Designing a minibinder for a galectin-3-like protein

A site built mostly of β-strands poses a double chemical problem: polar backbone groups need hydrogen-bond partners, while nonpolar side chains need cover from water. Here that site belongs to galectin-3-like isoform X1 of Rhinatrema bivittatum, and the binder has 63 residues. All structures and binding outcomes below are computed predictions, not measurements.

Target sequence: MADVQRSEYRKPLNLFMDHRIKITVVGELLVNSNRFSINLVKDDKNTALHFNPRIRDSRTIVCNTKIDGVWGQEEKQEDNVPFTSGQKFKIDIECEEDYFKVYVDGKHVVTYKARYKPMSDINFLTVTGDFTVTQASISRKY

Starting binder: METYTFTARGIVIIELPPDGLYVYPGLTEEEFDAMMAELAAEMDLPEEERAARRAARAARLRR

Predicted starting complex, target first:
């Protein structure tokens, strides 16, 4: 099996995870997609935001937080789930002092109160599941 | 405003250190678990040592 060429992008950043950061993930749901997640992570035991759209089995968006290896209570949303299998989406996660705000194609979908603080502890963004990323970006809004 | 754009597929980790973005696309689940454990183990180290480890990891993975 051929190894995937893994590019390291390095550019000096004066970015810190704080209330001015916007994360953008662009990609496509596979046909017959069931679920995917975008995660903001400190380490293997601490996830500040698990943003988990579920599509085929139920139309829900599940958000949760993991602290010291233990997942908290799931927050579920069923009335605004703008994901369709086989379609391309732009997902923006805006960090605010006490909340994560998630937008899909410019439309607000979720506001999730941050349970894990400080946000500056977030070291990683991960994308898993039935979502093929084509572009991602991180920016400071001002 | 600076925007950092990349193409990725499969399971993706983006490391967000002060010295830049480090992108690890196309991971298997086993590779993801191993890399997350490696990255987590580095979080308590001084920044100078963490930067050196990021550089070594990047050199190893470019192959």
């Amino acid at each position: 099996m051929a190894d995937v060429q893994r590019s390291e992008y390095r550019k000096p950043l004066n970015l810190f995870m704080d209330h001015r950061i916007k994360i953008t993930v662009v990609g496509e749901l596979l046909v017959n997609s069931n679920r995917f997640s975008i995660n903001l992570v400190k380490d293997d035991k601490n996830t500040a935001l698990h943003f988990n759209p579920r599509i085929r089995d139920s139309r829900t968006i599940v958000c949760n937080t993991k602290i010291d290896g233990v997942w908290g209570q799931e927050e579920k949303q069923e009335d605004n789930v703008p994901f369709t299998s086989g379609q391309k989406f732009k997902i923006d996660i805006e960090c605010e002092e006490d909340y994560f705000k998630v937008y899909v194609d410019g439309k607000h979908v979720v506001t999730y109160k941050a349970r894990y603080k400080p946000m500056s502890d977030i070291n990683f963004l991960t994308v898993t599941g039935d979502f093929t990323v084509t572009q991602a970006s991180i920016s400071r809004k001002y | 405003m600076e925007t950092y754009t990349f193409t990725a597929r499969g399971i993706v980790i983006i490391e967000l250190p002060p010295d830049g973005l480090y992108v690890y696309p196309g991971l298997t689940e086993e590779e993801f678990d191993a890399m997350m454990a490696e990255l987590a183990a580095e979080m308590d180290l001084p920044e100078e040592e963490r930067a050196a480890r990021r550089a070594a990891r990047a050199a190893r993975l470019r192959r």

Each trial alters the template, meaning the best design so far. Residues are the binder's unless marked as the target's.

Trial 1. Q: Tyr4, in the first strand, rests on target Lys11 and Leu13, and Pro17 grazes that leucine. With glutamine in place of Tyr4 and threonine in place of Pro17, is the predicted hold tighter? A: Seemingly yes, by far, and this becomes the template. The binder shifts, and Glu2, Gln4 and Phe6 form backbone hydrogen bonds with target Ile138, Ala136 and Thr134, respectively. Thr17 has no steady contact. Better strand pairing probably explains the gain, though neither swap is tested alone.

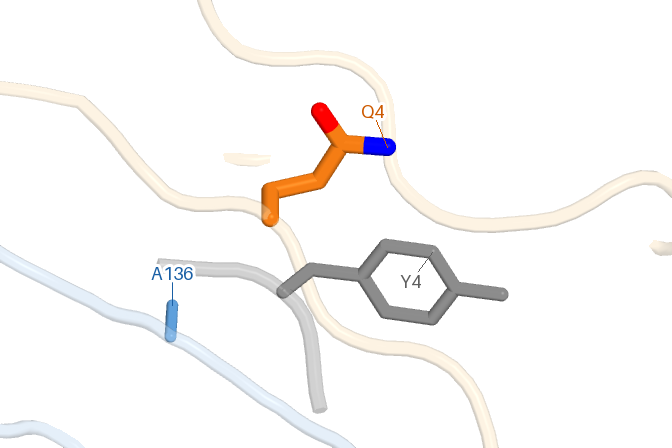
Glutamine in place of Tyr4 near target Ala136, with the old binder laid onto the new pose (old side chain gray, new orange, target blue). Here and below, any dashes link polar atoms that lie close in one sampled model; the description keeps to bonds found in a majority of the models.

Trial 2. Q: Glu15, in the second strand, and Leu39, in the first helix, both lean on target Phe124. Does tryptophan in place of each strengthen predicted binding? A: No, it gets much weaker, and no reliable pose emerges. Two large rings may overcrowd the space around one phenylalanine.

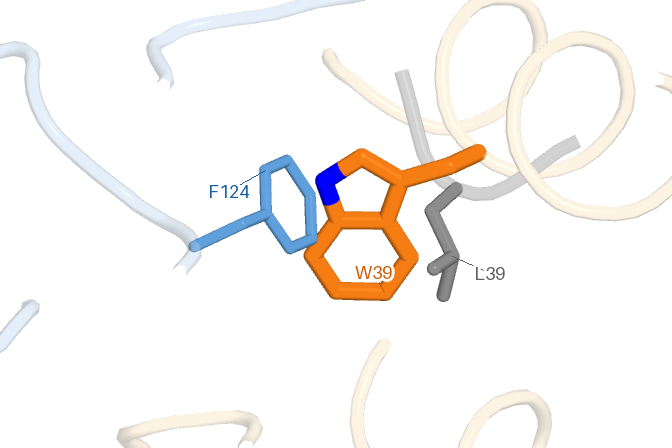
Tryptophan in place of Leu39 near target Phe124, with the variant laid onto the earlier pose.

Trial 3. Q: Loop residue Arg9 lies against target Thr132, while Glu15 and Leu39 meet target Phe124. What's the likely effect of methionine in place of Arg9 and Leu39, with aspartate in place of Glu15? A: Likely a loss in binding. All three keep their partners, but the binder shifts and Leu21 leaves target Ser137. Shorter aspartate may cover the ring less well.

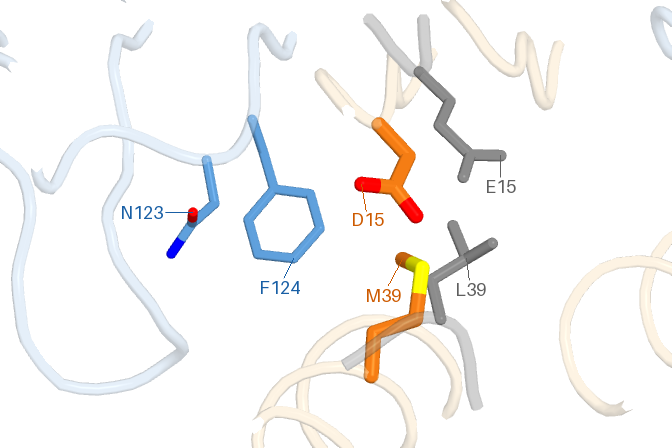
Aspartate in place of Glu15 and methionine in place of Leu39, with target Asn123 and Phe124.

Trial 4. Q: Met1 rests on target Ser139, and Ala51, in the second helix, brushes target Arg6. With arginine in place of Met1 and tyrosine in place of Ala51, is the modelled grip tighter? A: Seemingly not; it stays similar, and the template stands. Arg1 only skims target Ile138 and Ser139, and Tyr51 finds no lasting partner. Leu21 again leaves target Ser137, so that contact seems dispensable.

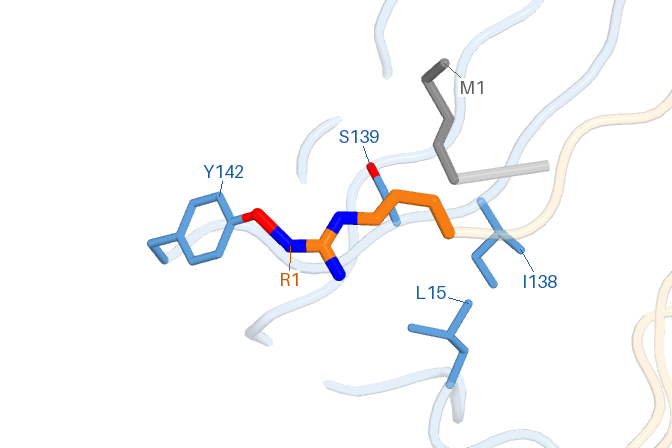
Arginine in place of Met1, with target Leu15, Ile138, Ser139 and Tyr142.

Trial 5. Q: Glu2 pairs its backbone with target Ile138, and loop residue Pro18 grazes target Arg10 and Leu13. Do tyrosine in place of Glu2 and tryptophan in place of Pro18 strengthen predicted binding? A: No, it stays about the same, so neither is kept. Tyr2 retains the hydrogen bond and rests against target Ile138, while Trp18 makes no steady contact. Position 2 probably contributes mainly through its backbone.

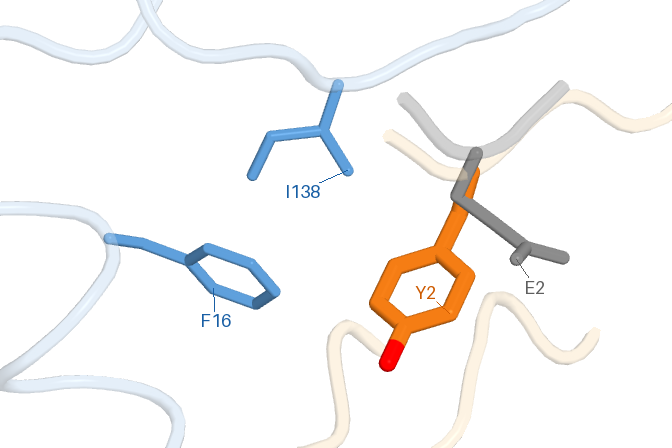
Tyrosine in place of Glu2, with target Phe16 and Ile138.

Trial 6. Q: Met1 touches target Ser139, while Glu48, in the second helix, has no regular partner. What's the likely effect of leucine in place of Met1 and methionine in place of Glu48? A: Likely a large loss in binding, with no dependable pose. These peripheral positions offer no clear explanation.

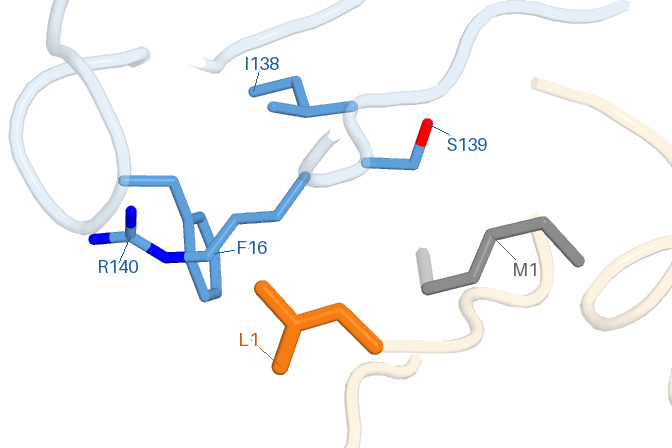
Leucine in place of Met1, with target Phe16, Ile138, Ser139 and Arg140.

Trial 7. Q: Val12 pairs its backbone with target Val127. In the first helix, Asp33 has no steady contact and Met43 covers target Asn123 and Phe124. With serine in place of Val12, glutamate in place of Asp33 and leucine in place of Met43, is the predicted hold tighter? A: Seemingly yes, and all three enter the template. Their contacts are unchanged, but Ala40 now reaches target Asp43. Leucine, less flexible than methionine, may seat the helix better, though the credit cannot be divided.

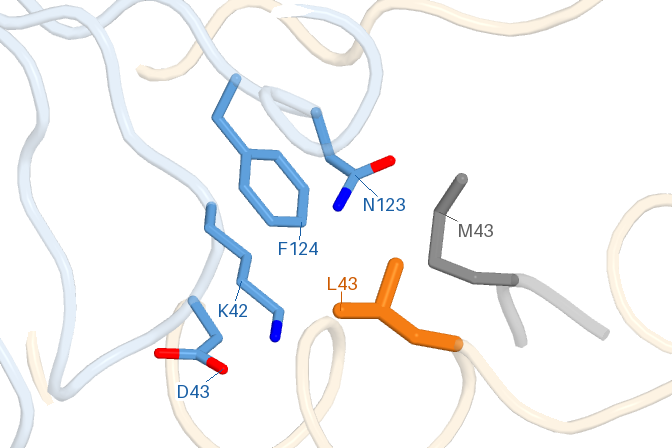
Leucine in place of Met43, with target Lys42, Asp43, Asn123 and Phe124.

Trial 8. Q: Ile14 meets target Leu125 through both backbone and side chain, while terminal Arg63 has no stable contact. Do valine in place of Ile14 and asparagine in place of Arg63 strengthen computed binding? A: No, it stays about the same, leaving the template unchanged. Val14 keeps both interactions, and Leu16 gains target Met17. Valine presumably fits because, like isoleucine, it is β-branched and suits strands.

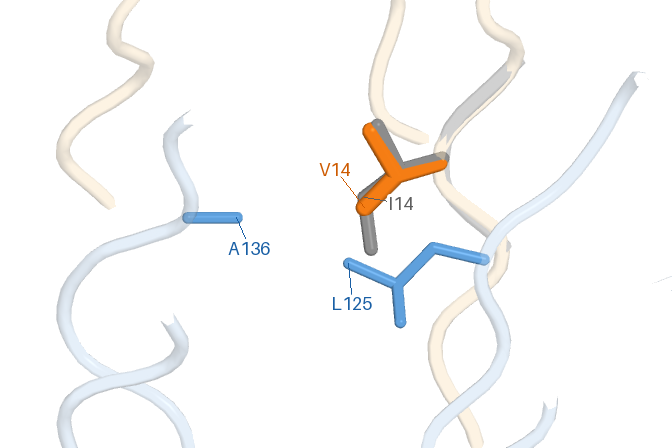
Valine in place of Ile14, with target Leu125 and Ala136.

Trial 9. Q: Met35, in the first helix, has no steady target contact, and Ala58, in the second, brushes target Val4. What's the likely effect of valine in place of Met35 and leucine in place of Ala58? A: Likely a gain in binding, and both join the template. Neither touches the target consistently, so the contacts leave this unexplained; the binder's own packing might improve.

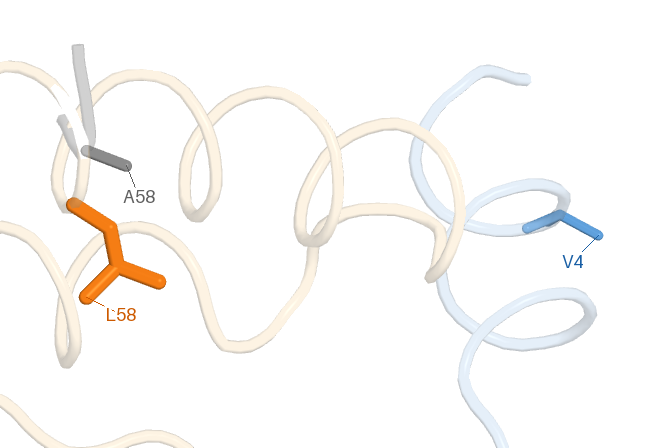
Leucine in place of Ala58, with target Val4.

Trial 10. Q: Thr3 lies against target Gln135 and hydrogen-bonds to target Ser137, while Phe32, in the first helix, covers target Thr126. With isoleucine in place of Thr3 and leucine in place of Phe32, is the modelled grip tighter? A: Seemingly not; it loosens. Ile3 touches both partners but lacks a hydroxyl for the hydrogen bond, and smaller Leu32 loses its contact. Either loss could be responsible.

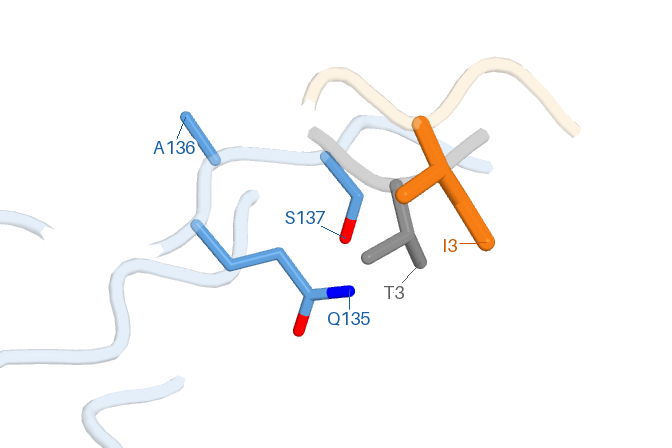
Isoleucine in place of Thr3, with target Gln135, Ala136 and Ser137.

Trial 11. Q: Loop residue Ala8 pairs its backbone with target Val133, and helical Met36 rests on target Asp44 and Phe124. Do asparagine in place of Ala8 and phenylalanine in place of Met36 strengthen predicted binding? A: No, it gets weaker. Asn8 loses the hydrogen bond, and Phe36 adds target Val41 and Asp43, while Ala40 leaves that aspartate. Extra packing beside acidic groups may be poor compensation for lost backbone pairing.

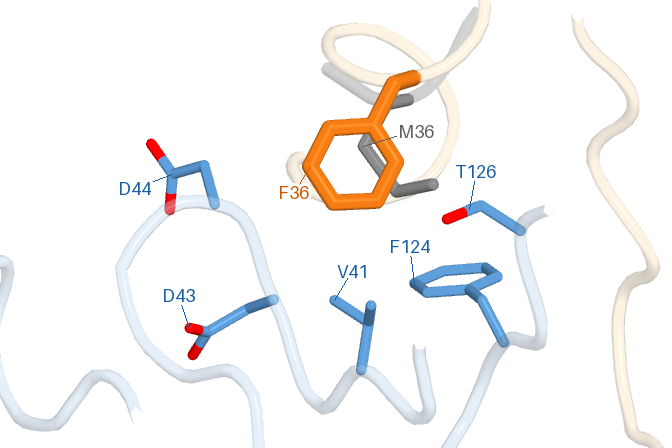
Phenylalanine in place of Met36, with target Val41, Asp43, Asp44, Phe124 and Thr126.

Trial 12. Q: Phe6, Ala8 and Leu16 make backbone bonds with target Thr134, Val133 and Asn123, respectively. Phe6 also covers target Val133 and Ala136, and Leu16 target Asn123 and Phe124. What's the likely effect of alanine in place of Phe6, isoleucine in place of Ala8 and tyrosine in place of Leu16? A: Likely a large loss in binding, with no trustworthy pose. Removing one ring and adding bulk elsewhere may disturb pairing with both target strands.

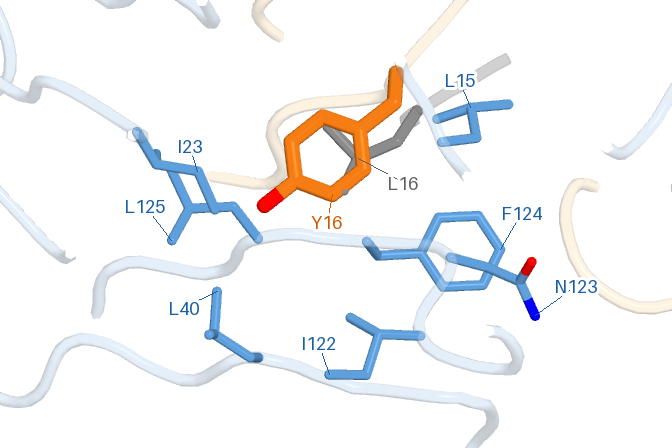
Tyrosine in place of Leu16, with target Leu15, Ile23, Leu40, Ile122, Asn123, Phe124 and Leu125.

Trial 13. Q: Thr17 now grazes target Leu13, and Leu21, in the third strand, sits against target Ser137 and Ile138. With proline in place of Thr17 and alanine in place of Leu21, is the predicted hold tighter? A: Seemingly not; it loosens greatly, and the pose becomes uncertain. Alanine may leave a hydrophobic gap. Proline could also restrict the backbone, although the starting design accommodates it.

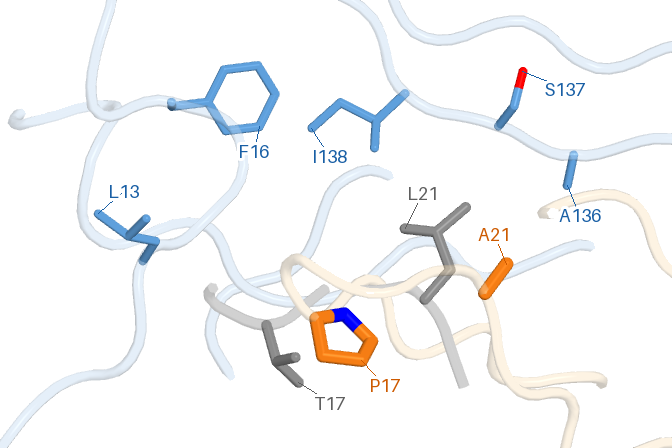
Alanine in place of Leu21 and proline in place of Thr17, with target Leu13, Phe16, Ala136, Ser137 and Ile138.

Trial 14. Q: Gln4 pairs with target Ala136, Thr7 skims target Thr132 through Thr134, and Thr17 brushes target Leu13. Do phenylalanine in place of Gln4, aspartate in place of Thr7 and serine in place of Thr17 strengthen computed binding? A: No, it gets much weaker. Phe4 keeps the backbone bond, and Asp7 and Ser17 touch only lightly, but the binder shifts, parting Leu16 from target Phe124 and Met36 from target Asp44. Together with trial 1, this suggests a ring fits poorly at position 4.

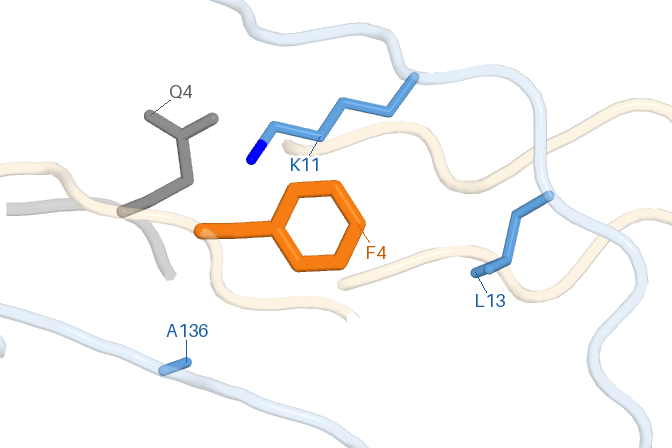
Phenylalanine in place of Gln4, with target Lys11, Leu13 and Ala136.

Trial 15. Q: Thr3 meets target Gln135 and hydrogen-bonds to target Ser137, Ile14 touches target Leu125 and Ala136, and helical Ala40 faces target Asp43 and Asp44. What's the likely effect of phenylalanine in place of Thr3, leucine in place of Ile14 and isoleucine in place of Ala40? A: Likely a large loss in binding. Phe3 only rests on target Ser137, Leu14 loses target Ala136, and Ile40 keeps both aspartates while Met36 leaves target Asp44. As in trial 10, the missing hydroxyl may matter.

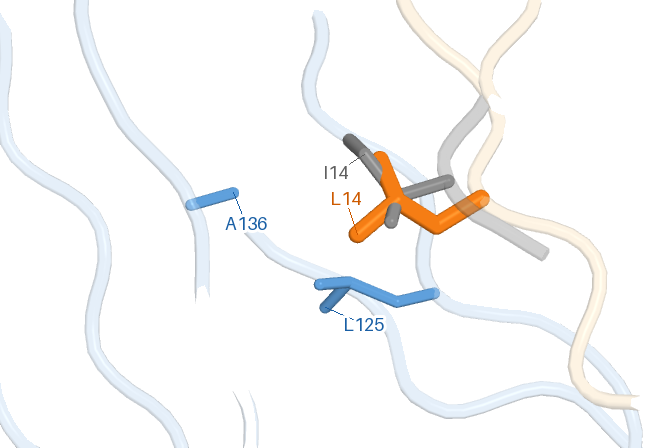
Leucine in place of Ile14, with target Leu125 and Ala136.

Trial 16. Q: Phe6 covers target Val133 and Ala136, and loop residue Ile11 touches target Thr128. Leu43 rests on target Asn123 and Phe124, its backbone bonded to target Arg10. With tryptophan in place of Phe6 and Leu43, and tyrosine in place of Ile11, is the modelled grip tighter? A: Seemingly not; it loosens greatly. Trp6 and Tyr11 spread over more of the target, and Trp6 hydrogen-bonds to target Val133, but Ala8 loses its bond there. Trp43 keeps only target Asn123. The larger rings appear to displace useful contacts.

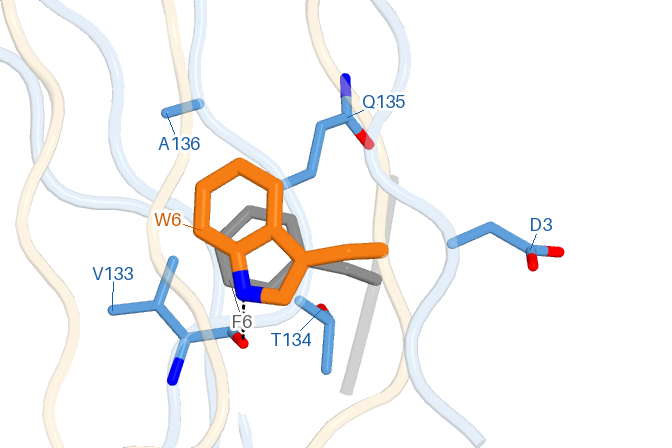
Tryptophan in place of Phe6, with target Asp3 and Val133 through Ala136.

The best design is the template from trial 9, which also carries the swaps from trials 1 and 7. It has a confidently modelled interface and far better predicted binding than the start.

Final binder: METQTFTARGISIIELTPDGLYVYPGLTEEEFEAVMAELAAELDLPEEERAARRAARLARLRR

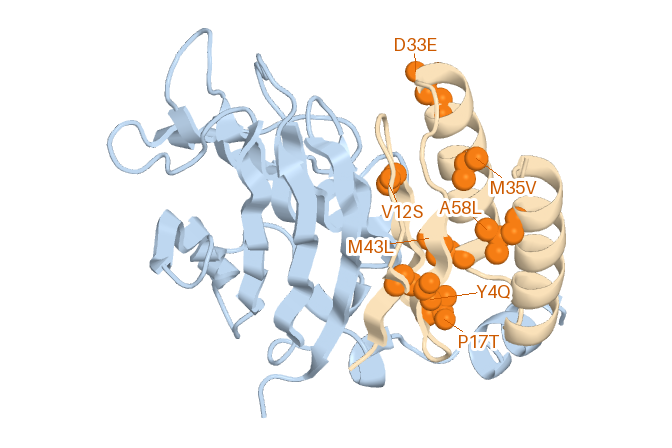
The final complex, with the target pale blue, the binder pale orange and side chains changed from the start as orange spheres.

The predictions favor a binder that pairs with two target strands. Positions 2, 4, 6 and 8 make backbone bonds along target Ile138 to Val133, while 12, 14 and 16 pair with target Val127, Leu125 and Asn123. Preferred side chains are glutamine at 4, a hydrogen-bonding threonine at 3, phenylalanine at 6, small alanine at 8 and a β-branched residue at 14.

The models also favor covering target Phe124 with Ile13, Glu15, Leu16, Met36, Leu39 and Leu43, with Phe32 on target Thr126 and Leu21 on target Ile138. They disfavor added rings around target Phe124, a ring at position 4, nonpolar residues at 3, and smaller side chains at 6, 21 or 32. Because every trial combines swaps, each single-position preference remains an inference.